Client: The target is a GYD domain-containing protein from Rubellimicrobium mesophilum: MWEDQVMPTFIAQGCWTKDAVQGMTSNPEDRFGPVAELFESLGGRLLHWFMTTGEHDWLIIAEAPSHDVMMAAAAASLAGGGTSDIKTCAAFTAPEAKAIFENAGRVATAFKSPGLR

The starting design is a 66-residue minibinder: SEEELEAELEAIQEELARLVRQLIEMNANGDDDPEAYRRLLRKIMKAMRKLQRAQARLRAQRRAQQ

Here is the predicted structure of the unmutated complex.
């Protein structure tokens, strides 16, 4: 049943709160399992979890039936008090991106940009 | 105060946790009530906005007390 469904891909990024950093330093844990269980409860699936450098502290890649599931996952994370500044975007695989540009190409030749002769 | 903002933040976090549990239960039970689902999502969105504002206020309060 689930093997016949293709779910959209999403990427989410965010930061640790001060309390979360203190907690992880004192009692480190692998966050993949708990986050994966959260997604399973909401009908999605966690693909990857990364700690990141730079502007954000972590990044995940997940499959979910809709952006609503990503919103609910973010809400659950915020409710736990350990995260902040969560941003989510839809992501497209390379074949999906190709199909998107094939559609754009069909209409682009008719569209006149400003300044063309 | 910082103590009041922290209590407000905790209360919103508890509300969000309850709402998310309700959404998980709807999914697990196979509920087929689209209007109830949409109402729950709206409540979650409101609570998330409240949380975001509370987090921002707490950060500002902590900076003012340095």
């Amino acid at each position: 049943m689930w093997e016949d469904q293709v779910m959209p891909t999403f990427i989410a990024q965010g930061c640790w709160t001060k309390d979360a950093v203190q907690g992880m330093t004192s009692n480190p844990e692998d966050r993949f399992g708990p986050v994966a269980e959260l997604f399973e409860s909401l009908g999605g699936r966690l693909l990857h979890w990364f700690m990141t450098t730079g502007e954000h502290d972590w990044l995940i890649i997940a499959e979910a039936p809709s952006h609503d599931v990503m919103m609910a996952a973010a809400a659950a994370s915020l409710a736990g008090g350990g995260t902040s500044d969560i941003k989510t975007c839809a992501a497209f695989t390379a074949p999906e991106a190709k199909a998107i540009f094939e559609n754009a190409g069909r209409v682009a030749t008719a569209f006149k940009s400003p300044g063309l002769r | 105060s910082e103590e009041e903002l922290e209590a407000e933040l905790e209360a919103i976090q508890e509300e969000l946790a309850r709402l998310v549990r309700q959404l998980i239960e709807m999914n697990a039970n196979g509920d087929d009530d689209p209007e109830a689902y949409r109402r729950l999502l709206r409540k979650i969105m409101k609570a998330m906005r409240k949380l975001q504002r509370a987090q921002a206020r707490l950060r500002a309060q902590r900076r003012a007390q340095q």

Where do they meet?

Consultant: The binder's helices 1 and 2 lie against a largely nonpolar helical stretch of the target, including M71, A75, L78 and A79. Nearby are the target's acidic D68 and its loop around S84. Every structure and binding effect here is a computed estimate, presumably reasonable but not measured.

Client: Trial 1 is Y37→R, in helix 2. What happens?

Consultant: It is predicted to be helpful, and is kept. Tyrosine only grazes the target's D68, whereas positively charged arginine forms a salt bridge with it. The binder's L16 also gains contact with the target's A75.

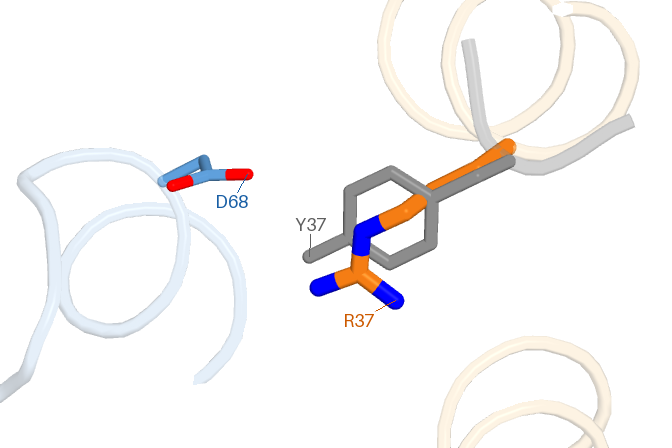
Y37→R beside the target's D68, with the old side chain gray, the new one orange and target residues blue. Each close-up shows one of several predicted models, with close polar atoms joined by dashes; a bond that most other predictions lack is treated as absent in the text.

Client: And L41→V on that helix, in trial 2?

Consultant: The prediction is harmful. Leucine reaches the target's D68 and M71, but valine keeps only M71, probably because it is shorter.

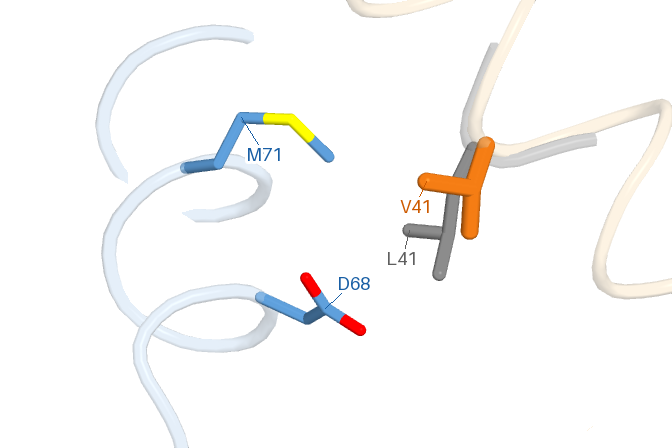
L41→V with the target's D68 and M71.

Client: What about trial 3, Q55→H, farther along helix 2?

Consultant: That is predicted to be harmful. Glutamine rests against the target's S84 and hydrogen-bonds to the T83 backbone. Histidine's stiffer ring may not reproduce that bond, though the variant has no reliable pose to check.

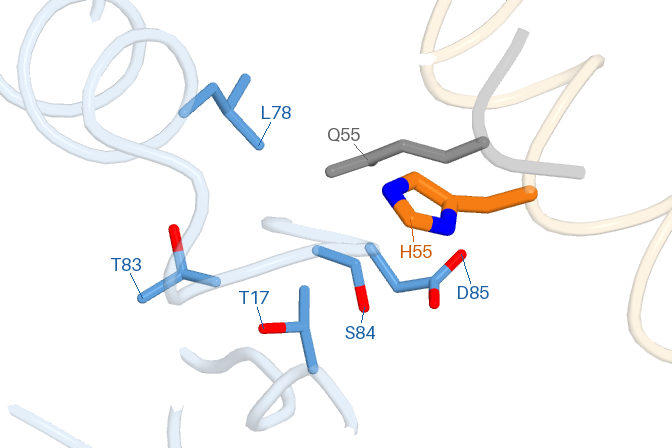
Q55→H near the target's T83 and S84.

Client: Trial 4 combines Q13→W and I24→S in helix 1 with Q55→Y.

Consultant: Together they are predicted to be very harmful. The original residues touch the target's A79, L42 and T83–S84 loop, respectively. Bulky rings could crowd the interface and serine offers little nonpolar surface, but the pose is uncertain and no single replacement can be blamed.

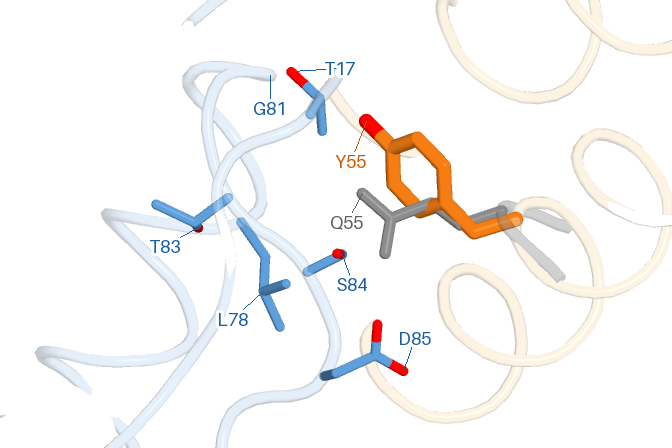
Q55→Y, laid onto the earlier design's pose, near the target's T83 and S84.

Client: How do L16→V, M45→L and R59→Y fare in trial 5?

Consultant: Very harmful, according to the prediction, with no dependable placement. In the best design so far, L16 covers the target's A75, L78 and A79, M45 meets M71, and R59 forms a salt bridge with D85. Lost reach or lost charge could each contribute.

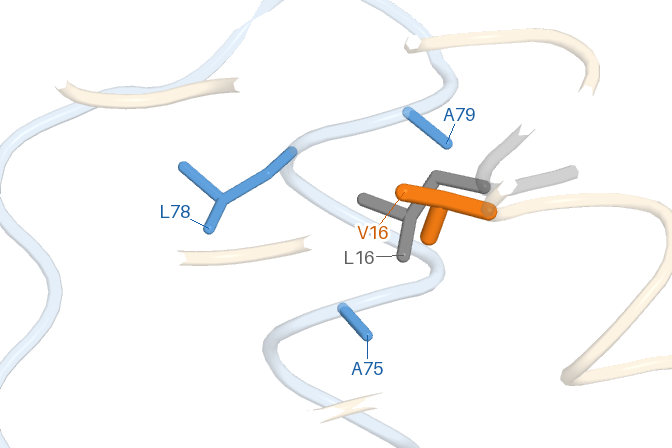
L16→V with the target's A75, L78 and A79.

Client: Trial 6 tries Q13→F alone.

Consultant: This replacement is predicted to be very harmful. Glutamine lies against the target's A79, while phenylalanine yields no trustworthy pose. I infer that a rigid aromatic ring fits poorly here, even beside a nonpolar residue.

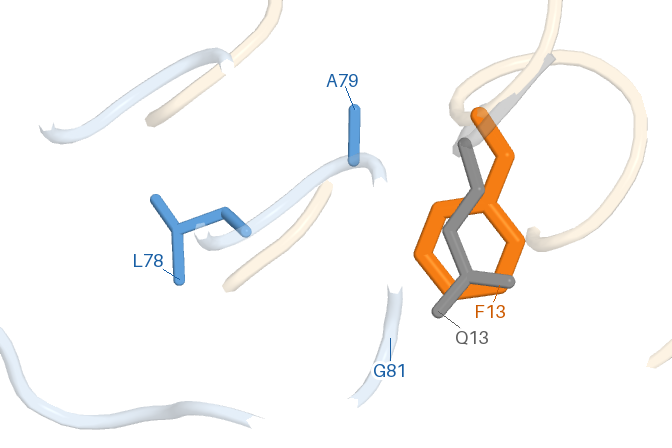
Q13→F near the target's L78, A79 and G81.

Client: And I24→T, in trial 7?

Consultant: Expect it to be harmful. Isoleucine makes a nonpolar contact with the target's L42. Smaller, more polar threonine probably serves that leucine less well, although its placement is unresolved.

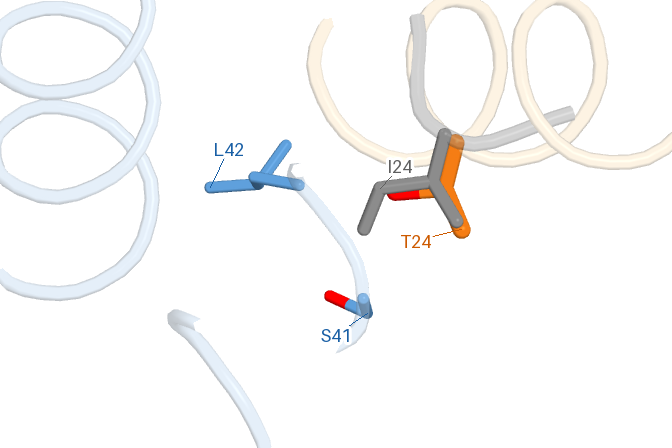
I24→T beside the target's S41 and L42.

Client: Trial 8 brings Q13→I, I24→K and L41→R.

Consultant: The set is predicted to be very harmful, leaving no credible pose. The old side chains touch the target's A79, L42, D68 and M71. Arginine might seem suited to D68, but putting charges against L42 and M71 may be costly. The individual effects can't be separated.

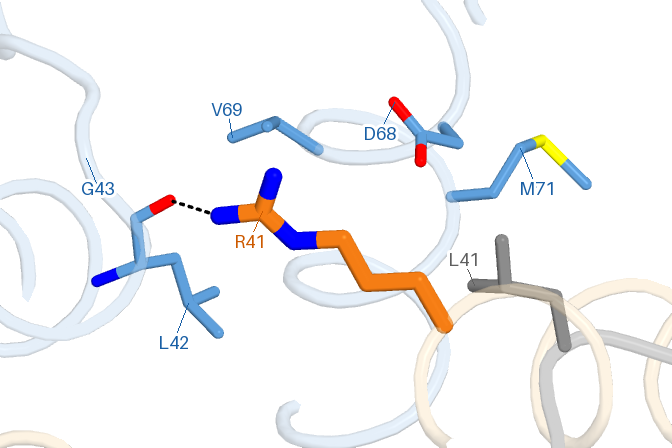
L41→R near the target's D68 and M71.

Client: What of I12→T, M45→A and R63→A in trial 9?

Consultant: They are predicted to be harmless, but bring no gain and aren't kept. Binder positions 12 and 63 have no steady target contact before or after. Alanine at 45 largely gives up the target's M71, suggesting that this contact is dispensable.

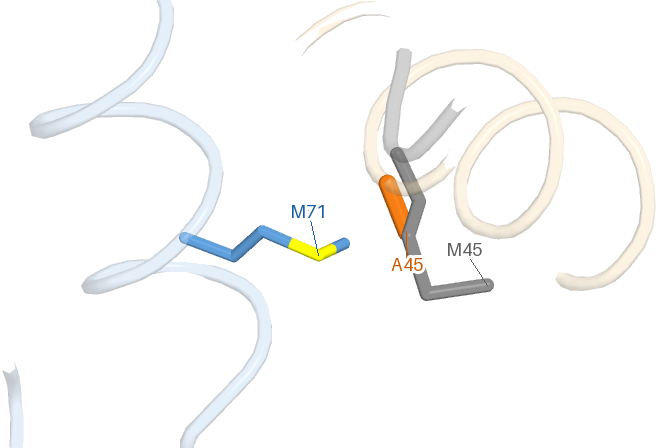
M45→A beside the target's M71.

Client: Trial 10 pairs N27→H in helix 1 with A56→R in helix 2.

Consultant: The pair is predicted to be helpful, and both carry forward. Asparagine only brushes the target's S41 and L42, whereas histidine's broader ring settles against L42 and G43. Arginine adds a faint contact with the target's acidic D85, which alanine lacks. Either could supply the gain.

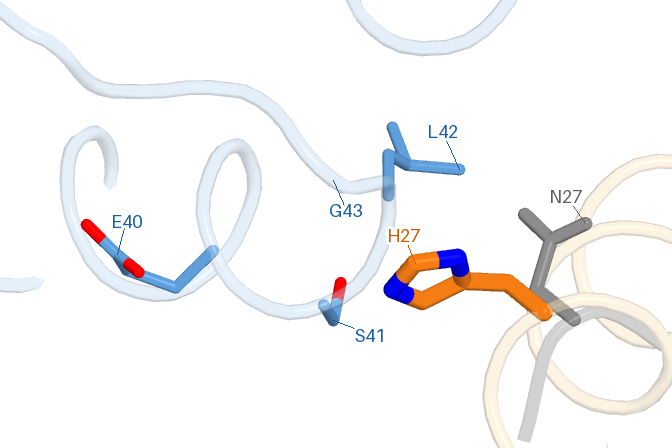
N27→H with the target's S41, L42 and G43.

Client: How about A17→G, L51→V and Q61→E, in trial 11?

Consultant: These come out as helpful in the prediction, and are retained. Their own contacts don't explain it: 17 still skims the target's A79, 51 still meets L78, and 61 has no steady partner. Elsewhere, the binder's Q13 gains a hydrogen bond to the target's L78 backbone and L16 gains contact with L78, while Q52 loses its bond to the I86 backbone. The helices may sit a little differently.

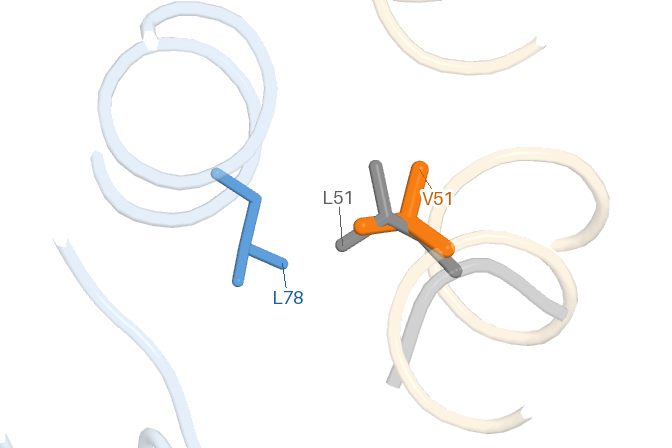
L51→V against the target's L78.

Client: Trial 12 reverses a charge with R62→E.

Consultant: It is predicted to be harmless, leaving the best design so far unchanged. Arginine has no steady target contact, and glutamate only grazes the target's K18, apparently too little to matter.

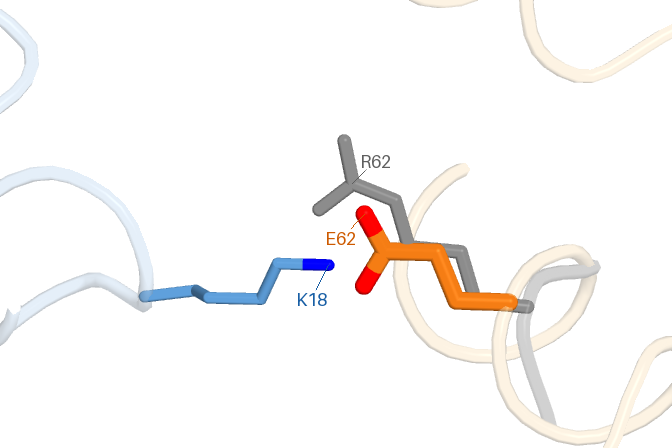
R62→E near the target's K18.

Client: And trial 13, M48→V with Q52→R, both in helix 2?

Consultant: Harmless overall is the prediction, and neither is adopted. Valine keeps methionine's contacts with the target's A75 and L78 but loses M71 and A74. Position 52 trades contact with L78 for a hydrogen bond to the target's I86 backbone. Loss and gain may cancel.

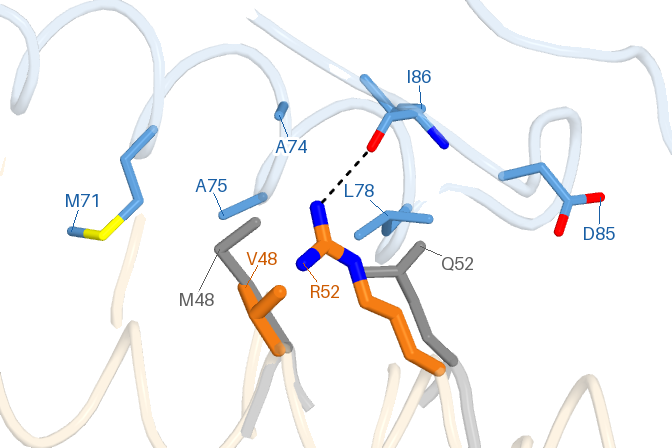
M48→V and Q52→R with the target's M71, A74, A75, L78 and I86.

Client: Trial 14 combines L5→D, Q52→Y and R62→E.

Consultant: This combination is predicted to be helpful, and becomes the best design so far. Tyrosine keeps glutamine's contact with the target's L78, adds D85 and hydrogen-bonds to the I86 backbone, plausibly suiting a spot that is both nonpolar and polar. Binder positions 5 and 62 make no steady contact either way, so tyrosine is the likeliest contributor, though it isn't tested alone.

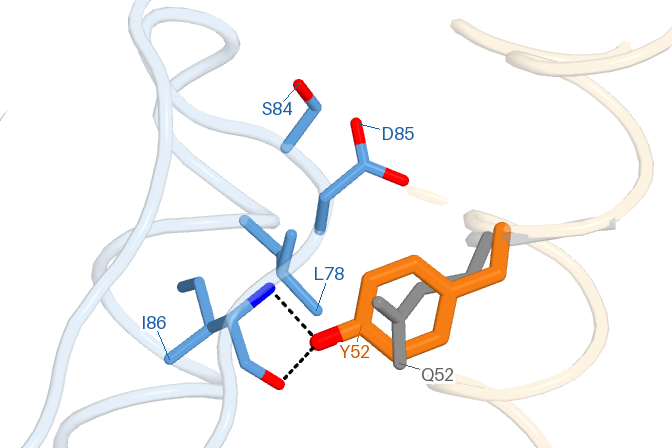
Q52→Y with the target's L78, D85 and I86.

Client: What do L16→I, I24→Y and V51→D do in trial 15?

Consultant: They are predicted to be very harmful, and the pose becomes unreliable. L16 and V51 both lie against the target's L78, and I24 against S41 and L42. Aspartate beside a leucine is a plausible culprit, but so are the altered shapes at 16 and 24.

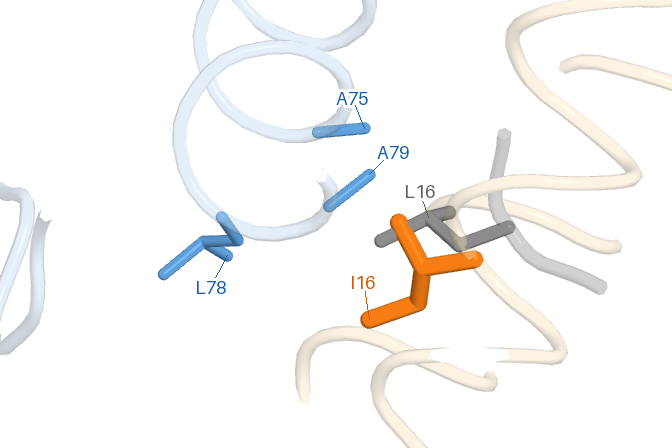
L16→I with the target's A75, L78 and A79.

Client: Trial 16 has Q13→F, R37→A and Y52→H.

Consultant: The predicted effect is very harmful, with no convincing pose. Phenylalanine cannot make glutamine's hydrogen bond to the target's L78 backbone, alanine cannot form a salt bridge with D68, and histidine may not reach I86. Q13→F alone is very harmful in trial 6, so it could suffice here.

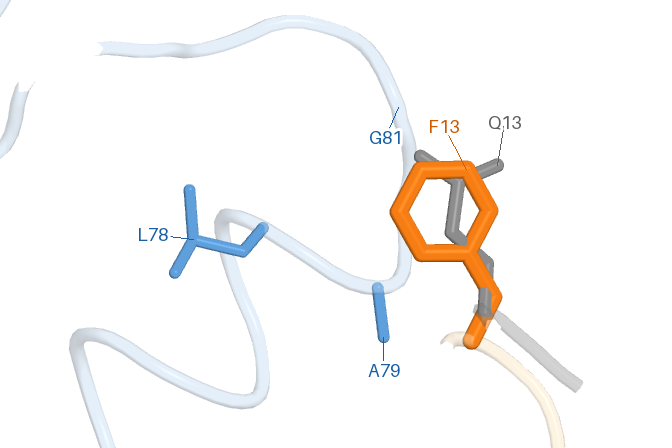
Q13→F near the target's L78 and A79.

Client: And M48→L, in trial 17?

Consultant: It is predicted to be very harmful. Leucine keeps the target's M71, A75 and L78 but loses A74, and the binder's L16 loses L78. Valine also loses A74 in trial 13, alongside Q52→R, without overall harm, so that loss is an incomplete explanation. Leucine's particular shape may disturb the neighboring packing.

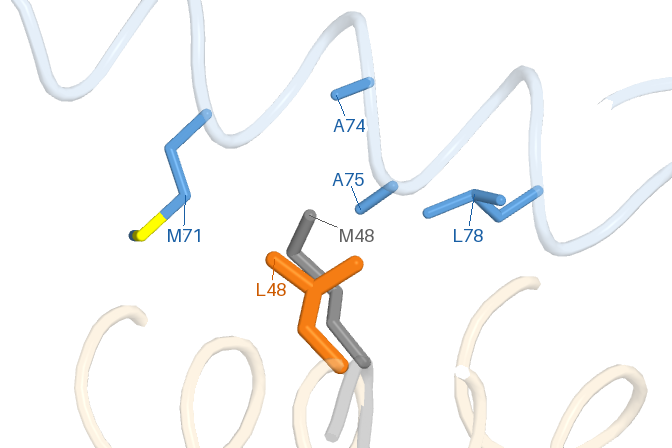
M48→L with the target's M71, A74, A75 and L78.

Client: Trial 18 is I24→L, I44→V and E62→N.

Consultant: Those are predicted to be harmful. Leucine still meets the target's S41 and L42, but the binder's H27 loses the target's G43. Position 44 gives up a faint contact with M71 while still skimming A75, and 62 newly brushes K18. Small packing losses may add up, with no clear single cause.

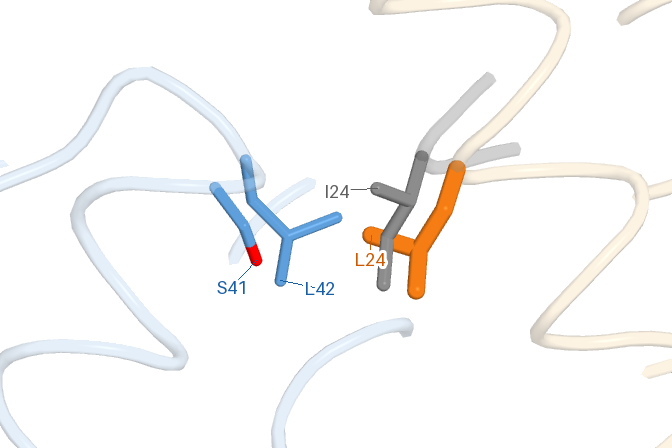
I24→L beside the target's S41 and L42.

Client: Which design is best overall?

Consultant: The one from trial 14, predicted to be far better than the start, with a confidently modelled interface. It carries L5→D, A17→G, N27→H, Y37→R, L51→V, Q52→Y, A56→R, Q61→E and R62→E.

Its sequence is: SEEEDEAELEAIQEELGRLVRQLIEMHANGDDDPEARRRLLRKIMKAMRKVYRAQRRLRAEERAQQ

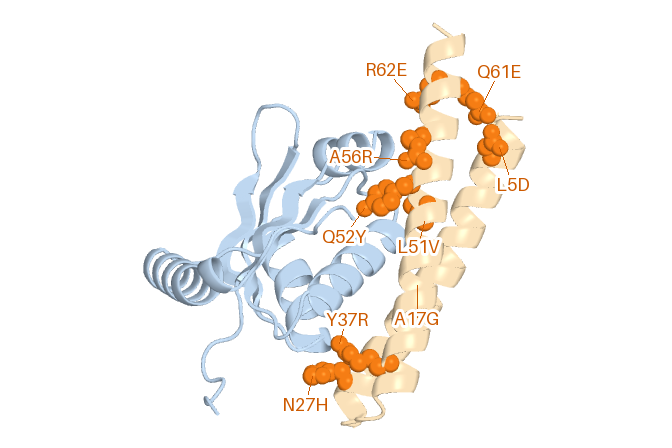
The final complex, with the target pale blue, the binder pale orange and side chains that differ from the start as orange spheres.

Client: So what does this target want from a binder?

Consultant: The predictions favor nonpolar side chains over the target's M71-to-A79 stretch, supplied by the binder's L16, V20, L41, M48 and V51, with M45 apparently less important. The binder's L23, I24 and H27 cover the target's L42.

Around that core, they favor arginine at binder positions 37 and 59, facing the target's D68 and D85. They also favor hydrogen bonds to the target's backbone: Q13 to L78, Y52 to I86 and Q55 to T83.

They argue against phenylalanine at 13, threonine at 24, valine at 41, leucine at 48 and histidine at 55. Charges against the nonpolar patches also look unfavorable, though that evidence comes only from combined replacements.